The target is a rhodanese domain-containing protein from Bacteroidota.

Target sequence: MNHNPSHHSNSPDITAAELHERLKAGEKLSIIDVREPIEFHTHNVGGENIPLGKLTQEPDELPFDEGEEIILICQAGLRSRTAQQILQQNGYTHTRNLKGGLLALRRLGG

Starting nanobody, numbered sequentially along the chain: EVQLVESGGGVVQPGGSLRLSCVASRIIVSESIMAWYRQTPGNQRDWLATIRRRGTLRYADSVKGRFTVSRDNAKNTVYLQMNSLRPEDTALYYCRDLRNNYWGQGTLVTVSS

A model of the two together, with the target as the first chain:
Amino acid sequence: MNHNPSHHSNSPDITAAELHERLKAGEKLSIIDVREPIEFHTHNVGGENIPLGKLTQEPDELPFDEGEEIILICQAGLRSRTAQQILQQNGYTHTRNLKGGLLALRRLGG
Amino acid sequence: EVQLVESGGGVVQPGGSLRLSCVASRIIVSESIMAWYRQTPGNQRDWLATIRRRGTLRYADSVKGRFTVSRDNAKNTVYLQMNSLRPEDTALYYCRDLRNNYWGQGTLVTVSS
Repeated sequence: MNHNPSHHSNSPDITAAELHERLKAGEKLSIIDVREPIEFHTHNVGGENIPLGKLTQEPDELPFDEGEEIILICQAGLRSRTAQQILQQNGYTHTRNLKGGLLALRRLGG
Repeated sequence: EVQLVESGGGVVQPGGSLRLSCVASRIIVSESIMAWYRQTPGNQRDWLATIRRRGTLRYADSVKGRFTVSRDNAKNTVYLQMNSLRPEDTALYYCRDLRNNYWGQGTLVTVSS
């Protein structure tokens, strides 16, 4: 068993466990939830709701700096992977996709 | 409370120039992401320009080459220099702190002969 207590925070993915711990600690996080508004209003973990289609059309209005850690979230992690690629193409260098999406995060909260 | 106060609007002839100012209190503009918008009656606010913390500038195609956003950190002020103004630039102009989603009250620009 190899456990390395130090790991790279610039990883292209963020696990549900890491995100859960940071949210519990009250850390201010830059989050983009790329689901449709009805999904976001039903349940969310905060951040900006910017549906994937809008993100593709209007990347210049984002309330984030290009070098800032931006956590991308959707239900299962697939739409947010596409959003990550769009942001990377637009100069956002510290994007991290929530692996397994909100489904994975919900399992940790029970 | 954050306050954003726009000024510099007025009446100008086509082809003229105006400089709008947005003075901020209780935020530091160099530590925020600031933007200019405009609105005509019955329409949504249209994004025009953004200045980010590191100074990166973005412009809507409709104003690129005619409008310039800048800031003076010592005065905690963001500017919009508007050149070659056209009648379709007539609107209420707003400053916005994109990061915290604060809006100013707007300053009116009228371009007519």

All structures and binding outcomes here are computed rather than measured, with designs compared by a model's score for the interface.

What happens when R58E reverses a charge in the binder's CDR2?

Result: The mutant is a much poorer predicted binder. Arg58 forms salt bridges with the target's Asp60 and Glu66, whereas the mutant has no reliable bound pose. Glutamate probably replaces that attraction with repulsion.

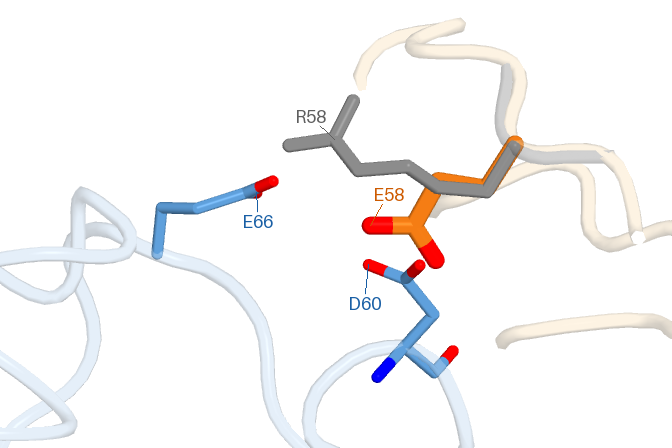
R58E is overlaid on the parent pose near target Asp60 and Glu66, with the old side chain gray, the new one orange and target residues blue. In every panel, a dashed line is a polar contact in that particular model; the text goes by what most predictions agree on, which may be fewer bonds.

How does I33M/R99E, which alters CDR1 and CDR3, compare with the parent sequence?

Result: It is far inferior by the score. Binder Ile33 rests against target Pro63, Phe64 and Asp65, while Arg99 hydrogen-bonds to the Pro63 backbone and pairs with target Glu68. The mutant cannot be placed confidently, and either replacement could be responsible.

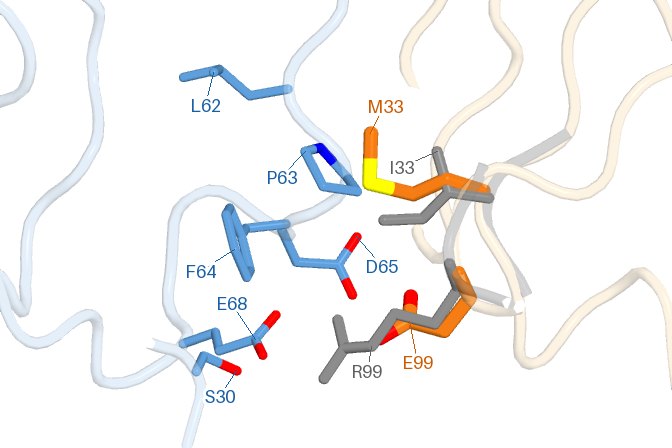
I33M/R99E is overlaid on the parent pose near target Pro63, Phe64, Asp65 and Glu68.

What does L98H do in CDR3?

Result: It is expected to hurt badly. Binder Leu98 lies against target Pro63, and no dependable pose emerges with histidine. A rigid, polar ring may fit this nonpolar contact poorly.

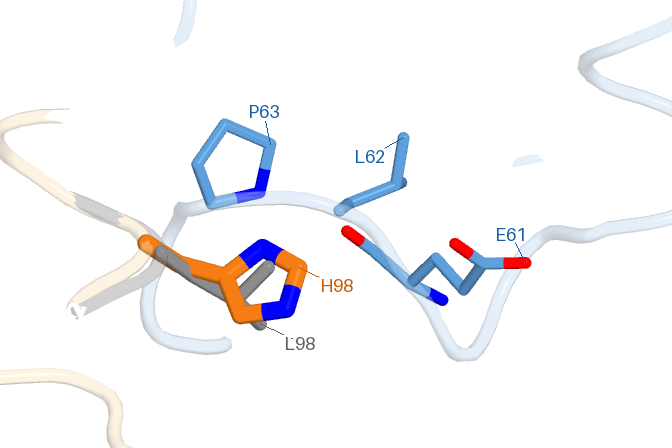
L98H is overlaid on the parent pose beside target Glu61, Leu62 and Pro63.

What follows from R53N/R99I, which exchanges arginines in CDR2 and CDR3 for neutral residues?

Result: Predicted binding is much poorer, and the pose is uncertain. Binder Arg53 pairs with target Asp65 and Glu68, and Arg99 also pairs with Glu68. Neither new residue can form a salt bridge, a plausible cause, though their effects cannot be separated.

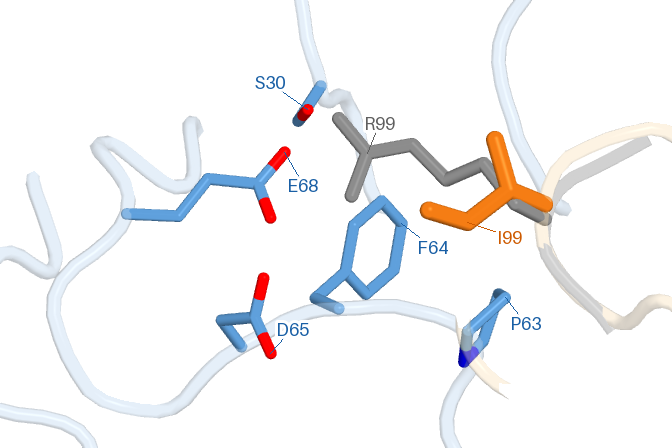
R99I is overlaid on the parent pose near target Pro63, Asp65 and Glu68.

How does I33M fare by itself?

Result: This mutant is far inferior by the score. The packing of binder Ile33 on target Pro63 to Asp65 gives way to an unresolved pose. Methionine is also hydrophobic but longer and unbranched, so shape may matter. This replacement could alone account for the outcome of I33M/R99E.

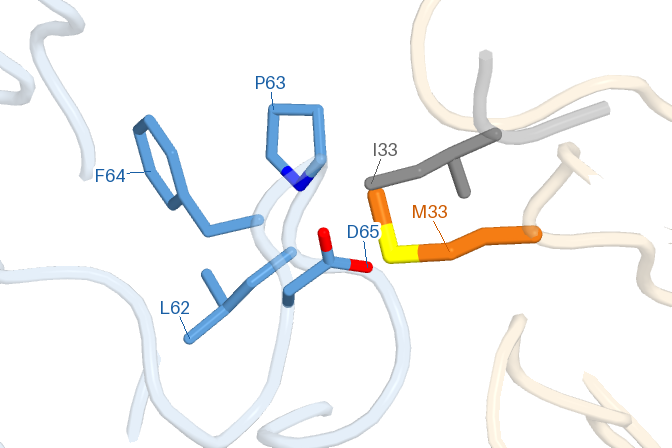
I33M is shown beside target Leu62, Pro63, Phe64 and Asp65.

What is the effect of shortening two CDR2 side chains with T56S/R58N?

Result: The pair is expected to hurt, and it yields no trustworthy pose. Binder Thr56 only grazes target Glu66, whereas Arg58 bridges Asp60 and Glu66. Losing the arginine is the likelier cause, but this mutant does not isolate it.

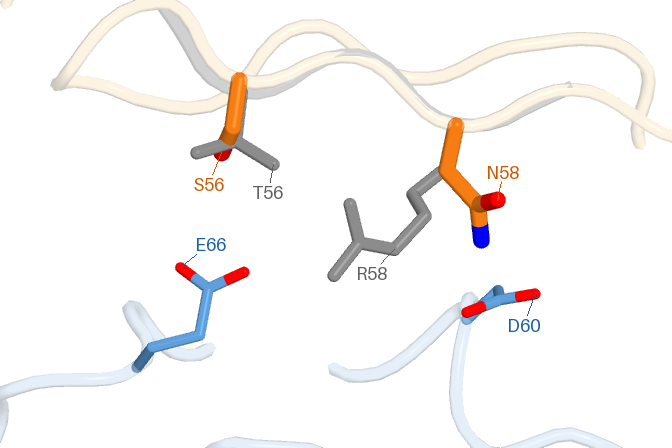
T56S/R58N is overlaid on the parent pose near target Asp60 and Glu66.

What about N101D, which adds a negative charge to CDR3?

Result: The score is essentially unchanged, and the parent sequence stays. Neither residue at binder position 101 touches the target consistently, which may explain the tolerance. Elsewhere, binder Arg58 loses its salt bridge to target Glu66 at no evident cost.

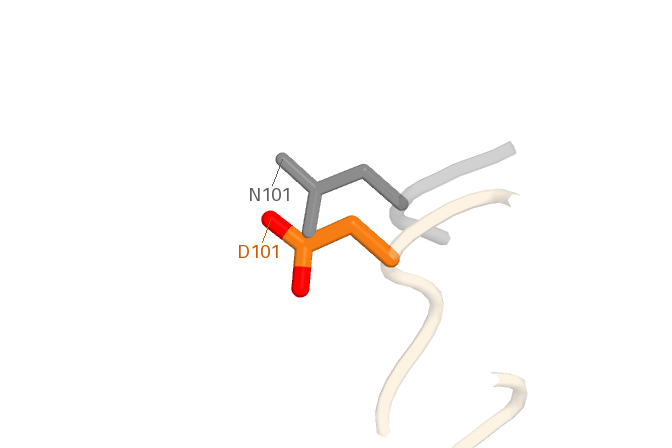
N101D is shown with no target residue close enough to draw.

How does an acidic side chain fare in L98E?

Result: The mutant is a poorer predicted binder, with no settled pose. Glutamate replaces the binder leucine's nonpolar contact with target Pro63 and brings negative charge toward an acidic loop. The contacts do not explain why it costs less than histidine.

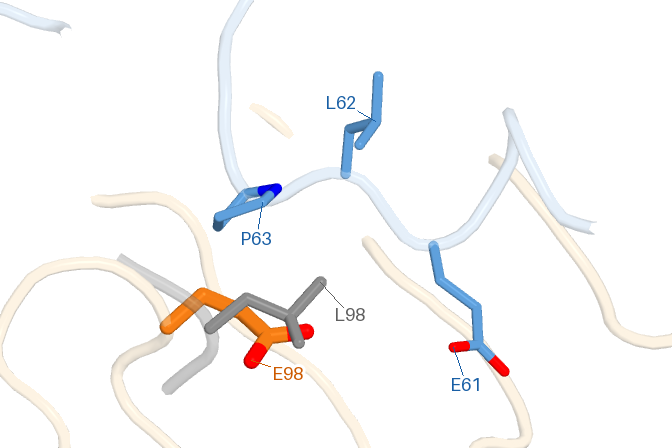
L98E is shown beside target Glu61, Leu62 and Pro63.

What happens when R52L/R99F puts hydrophobic residues in CDR2 and CDR3?

Result: It is expected to hurt severely. Binder Arg52 hydrogen-bonds to target Tyr92 and the backbone of Asp60, Leu62 and Phe64, and pairs with Glu66. Leucine cannot offer these bonds, nor can phenylalanine supply those of Arg99. Either loss might explain the lack of a credible pose.

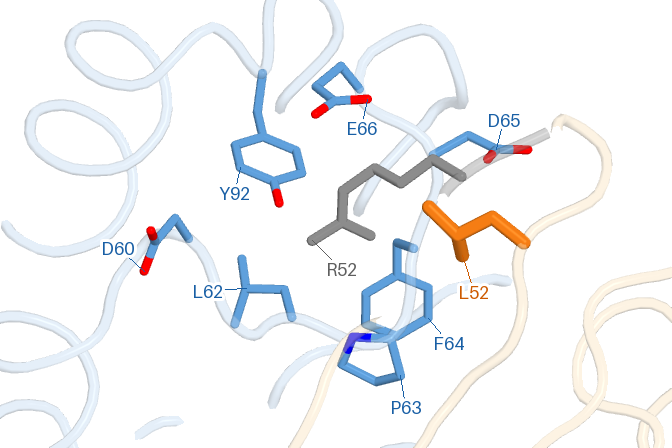
R52L is shown among target Asp60, Leu62, Phe64, Glu66 and Tyr92.

How does R58K/L98F, which keeps one position positive and the other hydrophobic, compare?

Result: It is far inferior by the score and has no convincing pose. Lysine may not span target Asp60 and Glu66 as arginine does, or phenylalanine may crowd target Pro63. Preserving chemical class is not enough for this pair.

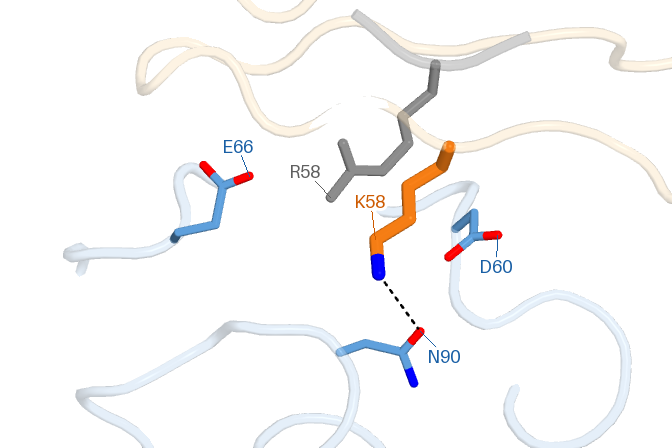
R58K is shown near target Asp60, Glu66 and Asn90.

What does L98Y do as a single replacement?

Result: The mutant is a much poorer predicted binder, again without a firm pose. Tyrosine joins histidine and glutamate as a poor substitute for the binder leucine against target Pro63, suggesting that this spot suits a moderately sized aliphatic group.

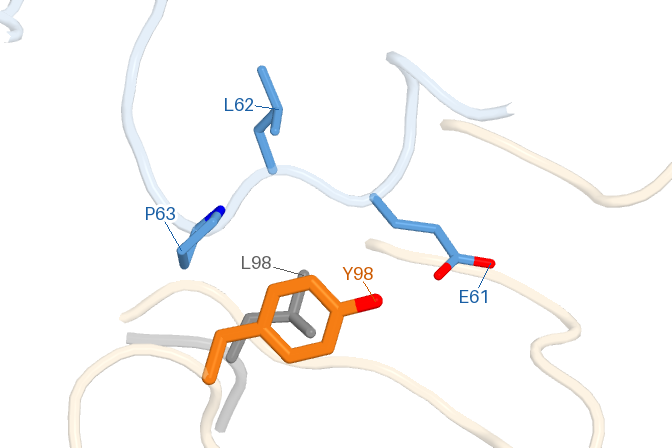
L98Y is shown beside target Glu61, Leu62 and Pro63.

What is the outcome of I33D in CDR1?

Result: Aspartate is expected to hurt greatly, and the pose becomes unreliable. It offers less surface than isoleucine to target Pro63 and Phe64, and its charge may repel target Asp65.

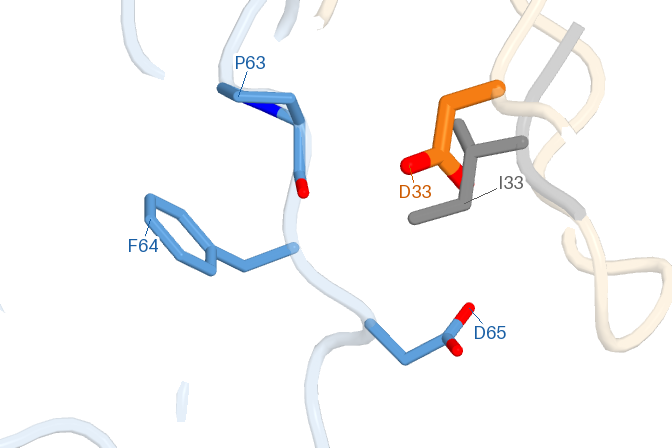
I33D is shown beside target Pro63, Phe64 and Asp65.

What comes of R52N, a short, neutral amide in CDR2?

Result: The mutant is a better predicted binder and becomes the parent sequence. Asn52 gives up arginine's network of bonds and simply hydrogen-bonds to target Glu66. Meanwhile, binder Thr56 gains a hydrogen bond to Glu66, Arg58 packs against target Tyr92, and Leu98 meets target Leu62. Removing arginine's bulk may let its neighbors settle, so a residue rich in contacts can still be worth replacing.

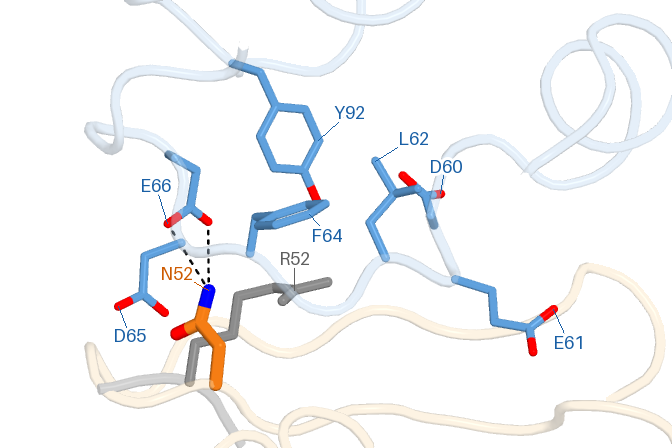
R52N is shown among target Asp60, Leu62, Phe64, Glu66 and Tyr92.

With Asn52 in place, what does I33V do?

Result: It is far inferior by the score. Binder Ile33 now rests on target Pro63 and Phe64, and the valine mutant has no dependable pose. Being one carbon smaller, valine may fall short of this surface.

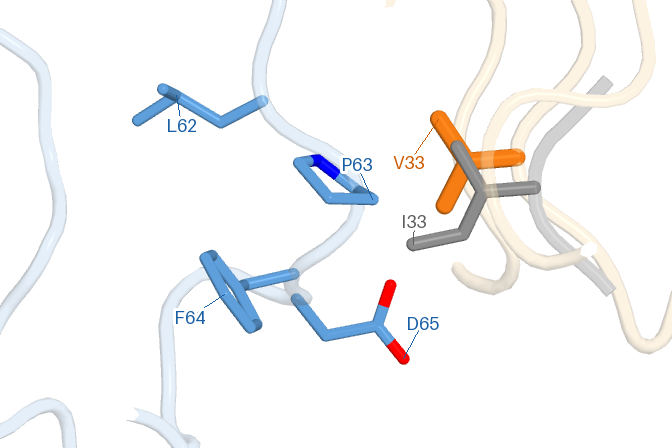
I33V is shown beside target Leu62, Pro63, Phe64 and Asp65.

And how does the combination I33V/R53Y fare?

Result: It is a much poorer predicted binder, with an uncertain pose. Tyrosine cannot reproduce the salt bridges from binder Arg53 to target Asp65 and Glu68. However, valine alone already causes a large drop, so little can be concluded about tyrosine.

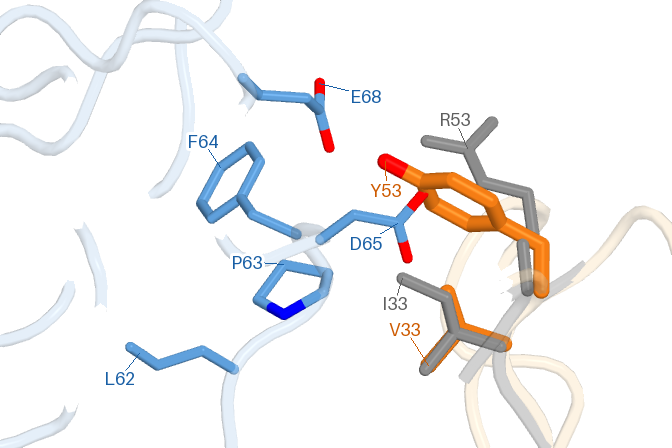
I33V/R53Y is overlaid on the parent pose near target Pro63, Phe64, Asp65 and Glu68.

What happens when I33H/N52K places a polar ring in CDR1 and a positive charge in CDR2?

Result: This mutant is far superior by the score and becomes the parent sequence. Binder His33 packs on target Pro63, Phe64 and Asp65 and adds a hydrogen bond to the Pro63 backbone, which isoleucine's side chain cannot make. Binder Lys52 forms a salt bridge with target Glu66 and hydrogen-bonds to Tyr92 and the backbone of Leu62 and Phe64. It thus recovers much of the original arginine's network with a smaller tip.

Nearby, binder Thr50 gains a hydrogen bond to the target Asp60 backbone, and Leu98 shifts from target Leu62 to Glu61. The backbone bond to target Asp65 passes from binder Arg53 to Arg54, and Arg53 loses its pairing with Glu68. The gain belongs to the two replacements together.

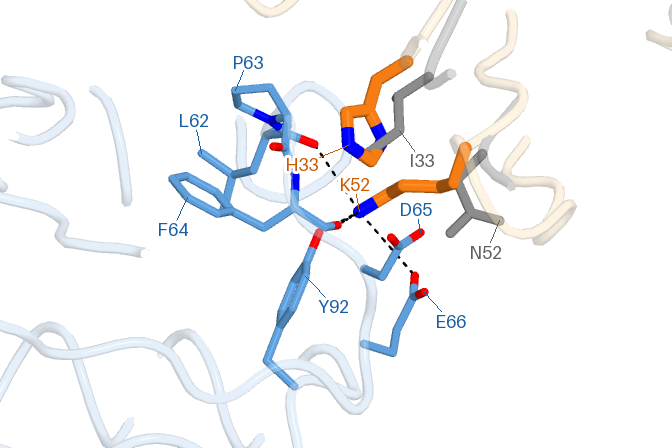
I33H/N52K is shown among target Leu62, Pro63, Phe64, Asp65, Glu66 and Tyr92.

What does H33M do in this background?

Result: It is expected to hurt substantially. Methionine still packs on target Pro63, Phe64 and Asp65, but the hydrogen bond to the Pro63 backbone disappears. So do the bonds from binder Thr50 to target Asp60 and from Arg54 to Asp65, along with Arg53's packing on Asp65. Binder Leu98 regains target Pro63 and Arg99 regains Glu68, without making up the loss. Histidine's ability to both pack and hydrogen-bond probably helps position the target loop.

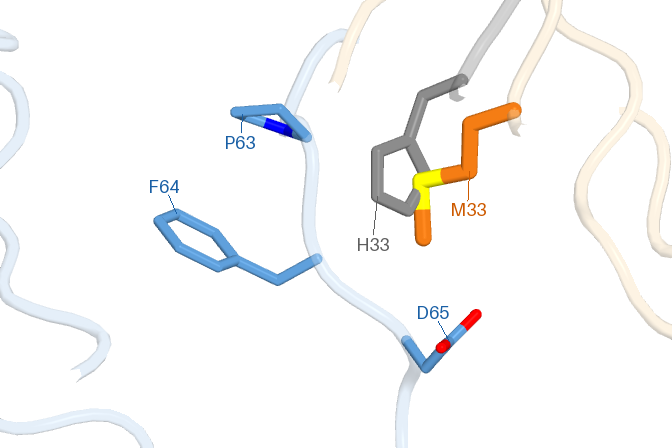
H33M is shown beside target Pro63, Phe64 and Asp65.

How does R58H/L98V, with smaller residues in CDR2 and CDR3, compare?

Result: The mutant is a far poorer predicted binder and cannot be positioned reliably. In the parent sequence, Arg58 pairs with target Asp60 and Glu66, lies against Tyr92 and hydrogen-bonds to the Asn90 backbone, while Leu98 rests on target Glu61. Histidine is mostly neutral, and both new side chains may lack the reach, so the cause remains ambiguous.

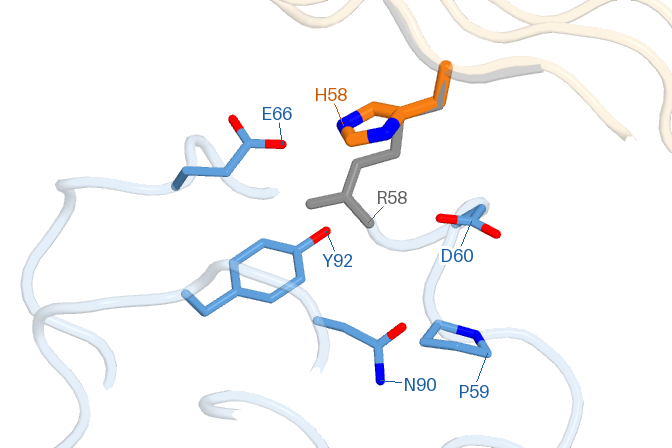
R58H is overlaid on the parent pose near target Asp60, Glu66, Asn90 and Tyr92.

What is the effect of T56S alone, which removes a methyl group in CDR2?

Result: It is superior by the score and is carried forward. Serine keeps threonine's hydrogen bond to target Glu66 but no longer packs against it, and binder Lys52 loses its salt bridge to that residue. These contacts do not explain the gain. The outcome does point toward R58N as the problem in T56S/R58N, although the background differs.

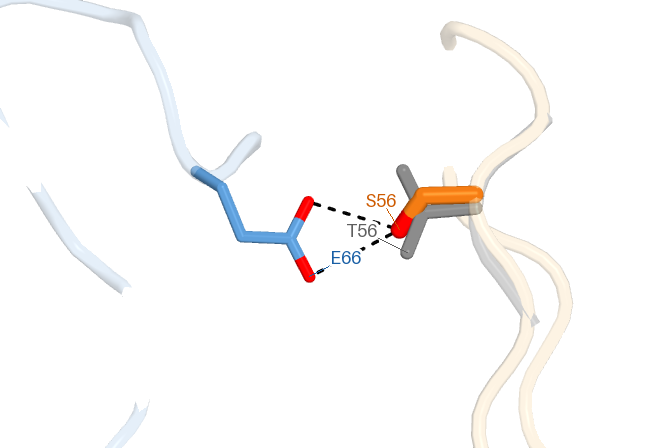
T56S is shown beside target Glu66.

The best design carries I33H/R52K/T56S relative to the start. It is a far better predicted binder, with a confidently modelled interface.

Final sequence: EVQLVESGGGVVQPGGSLRLSCVASRIIVSESHMAWYRQTPGNQRDWLATIKRRGSLRYADSVKGRFTVSRDNAKNTVYLQMNSLRPEDTALYYCRDLRNNYWGQGTLVTVSS

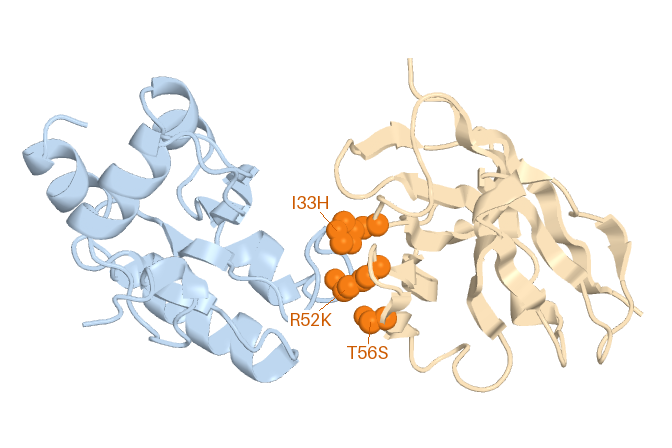
The final complex shows the target in pale blue and the binder in pale orange, with side chains that differ from the start as orange spheres.

The predictions favor a binder that grips the target's acidic loop from Asp60 to Glu66 through both its side chains and its backbone. At binder position 33, they favor histidine, which packs and hydrogen-bonds at target Pro63. Alongside it, Lys52 reaches the loop backbone and target Tyr92, while a small hydroxyl-bearing residue, Ser56, meets Glu66.

Arginines supply complementary charge. Binder Arg58 pairs with target Asp60 and Glu66, Arg53 and Arg54 with Asp65, Arg96 with Glu61, and Arg99 with Glu48 on a strand. Of these, only Arg58 is tested alone. Binder Leu98 and the framework residues Tyr37 and Trp47 pack around target Glu61, with Tyr37 also hydrogen-bonding to it.

The predictions disfavor acidic residues at binder positions 33, 58 and 98, methionine or valine at 33, and histidine or tyrosine at 98. Even conservative replacements can be costly at this interface, so shape and hydrogen-bond placement appear to matter alongside charge.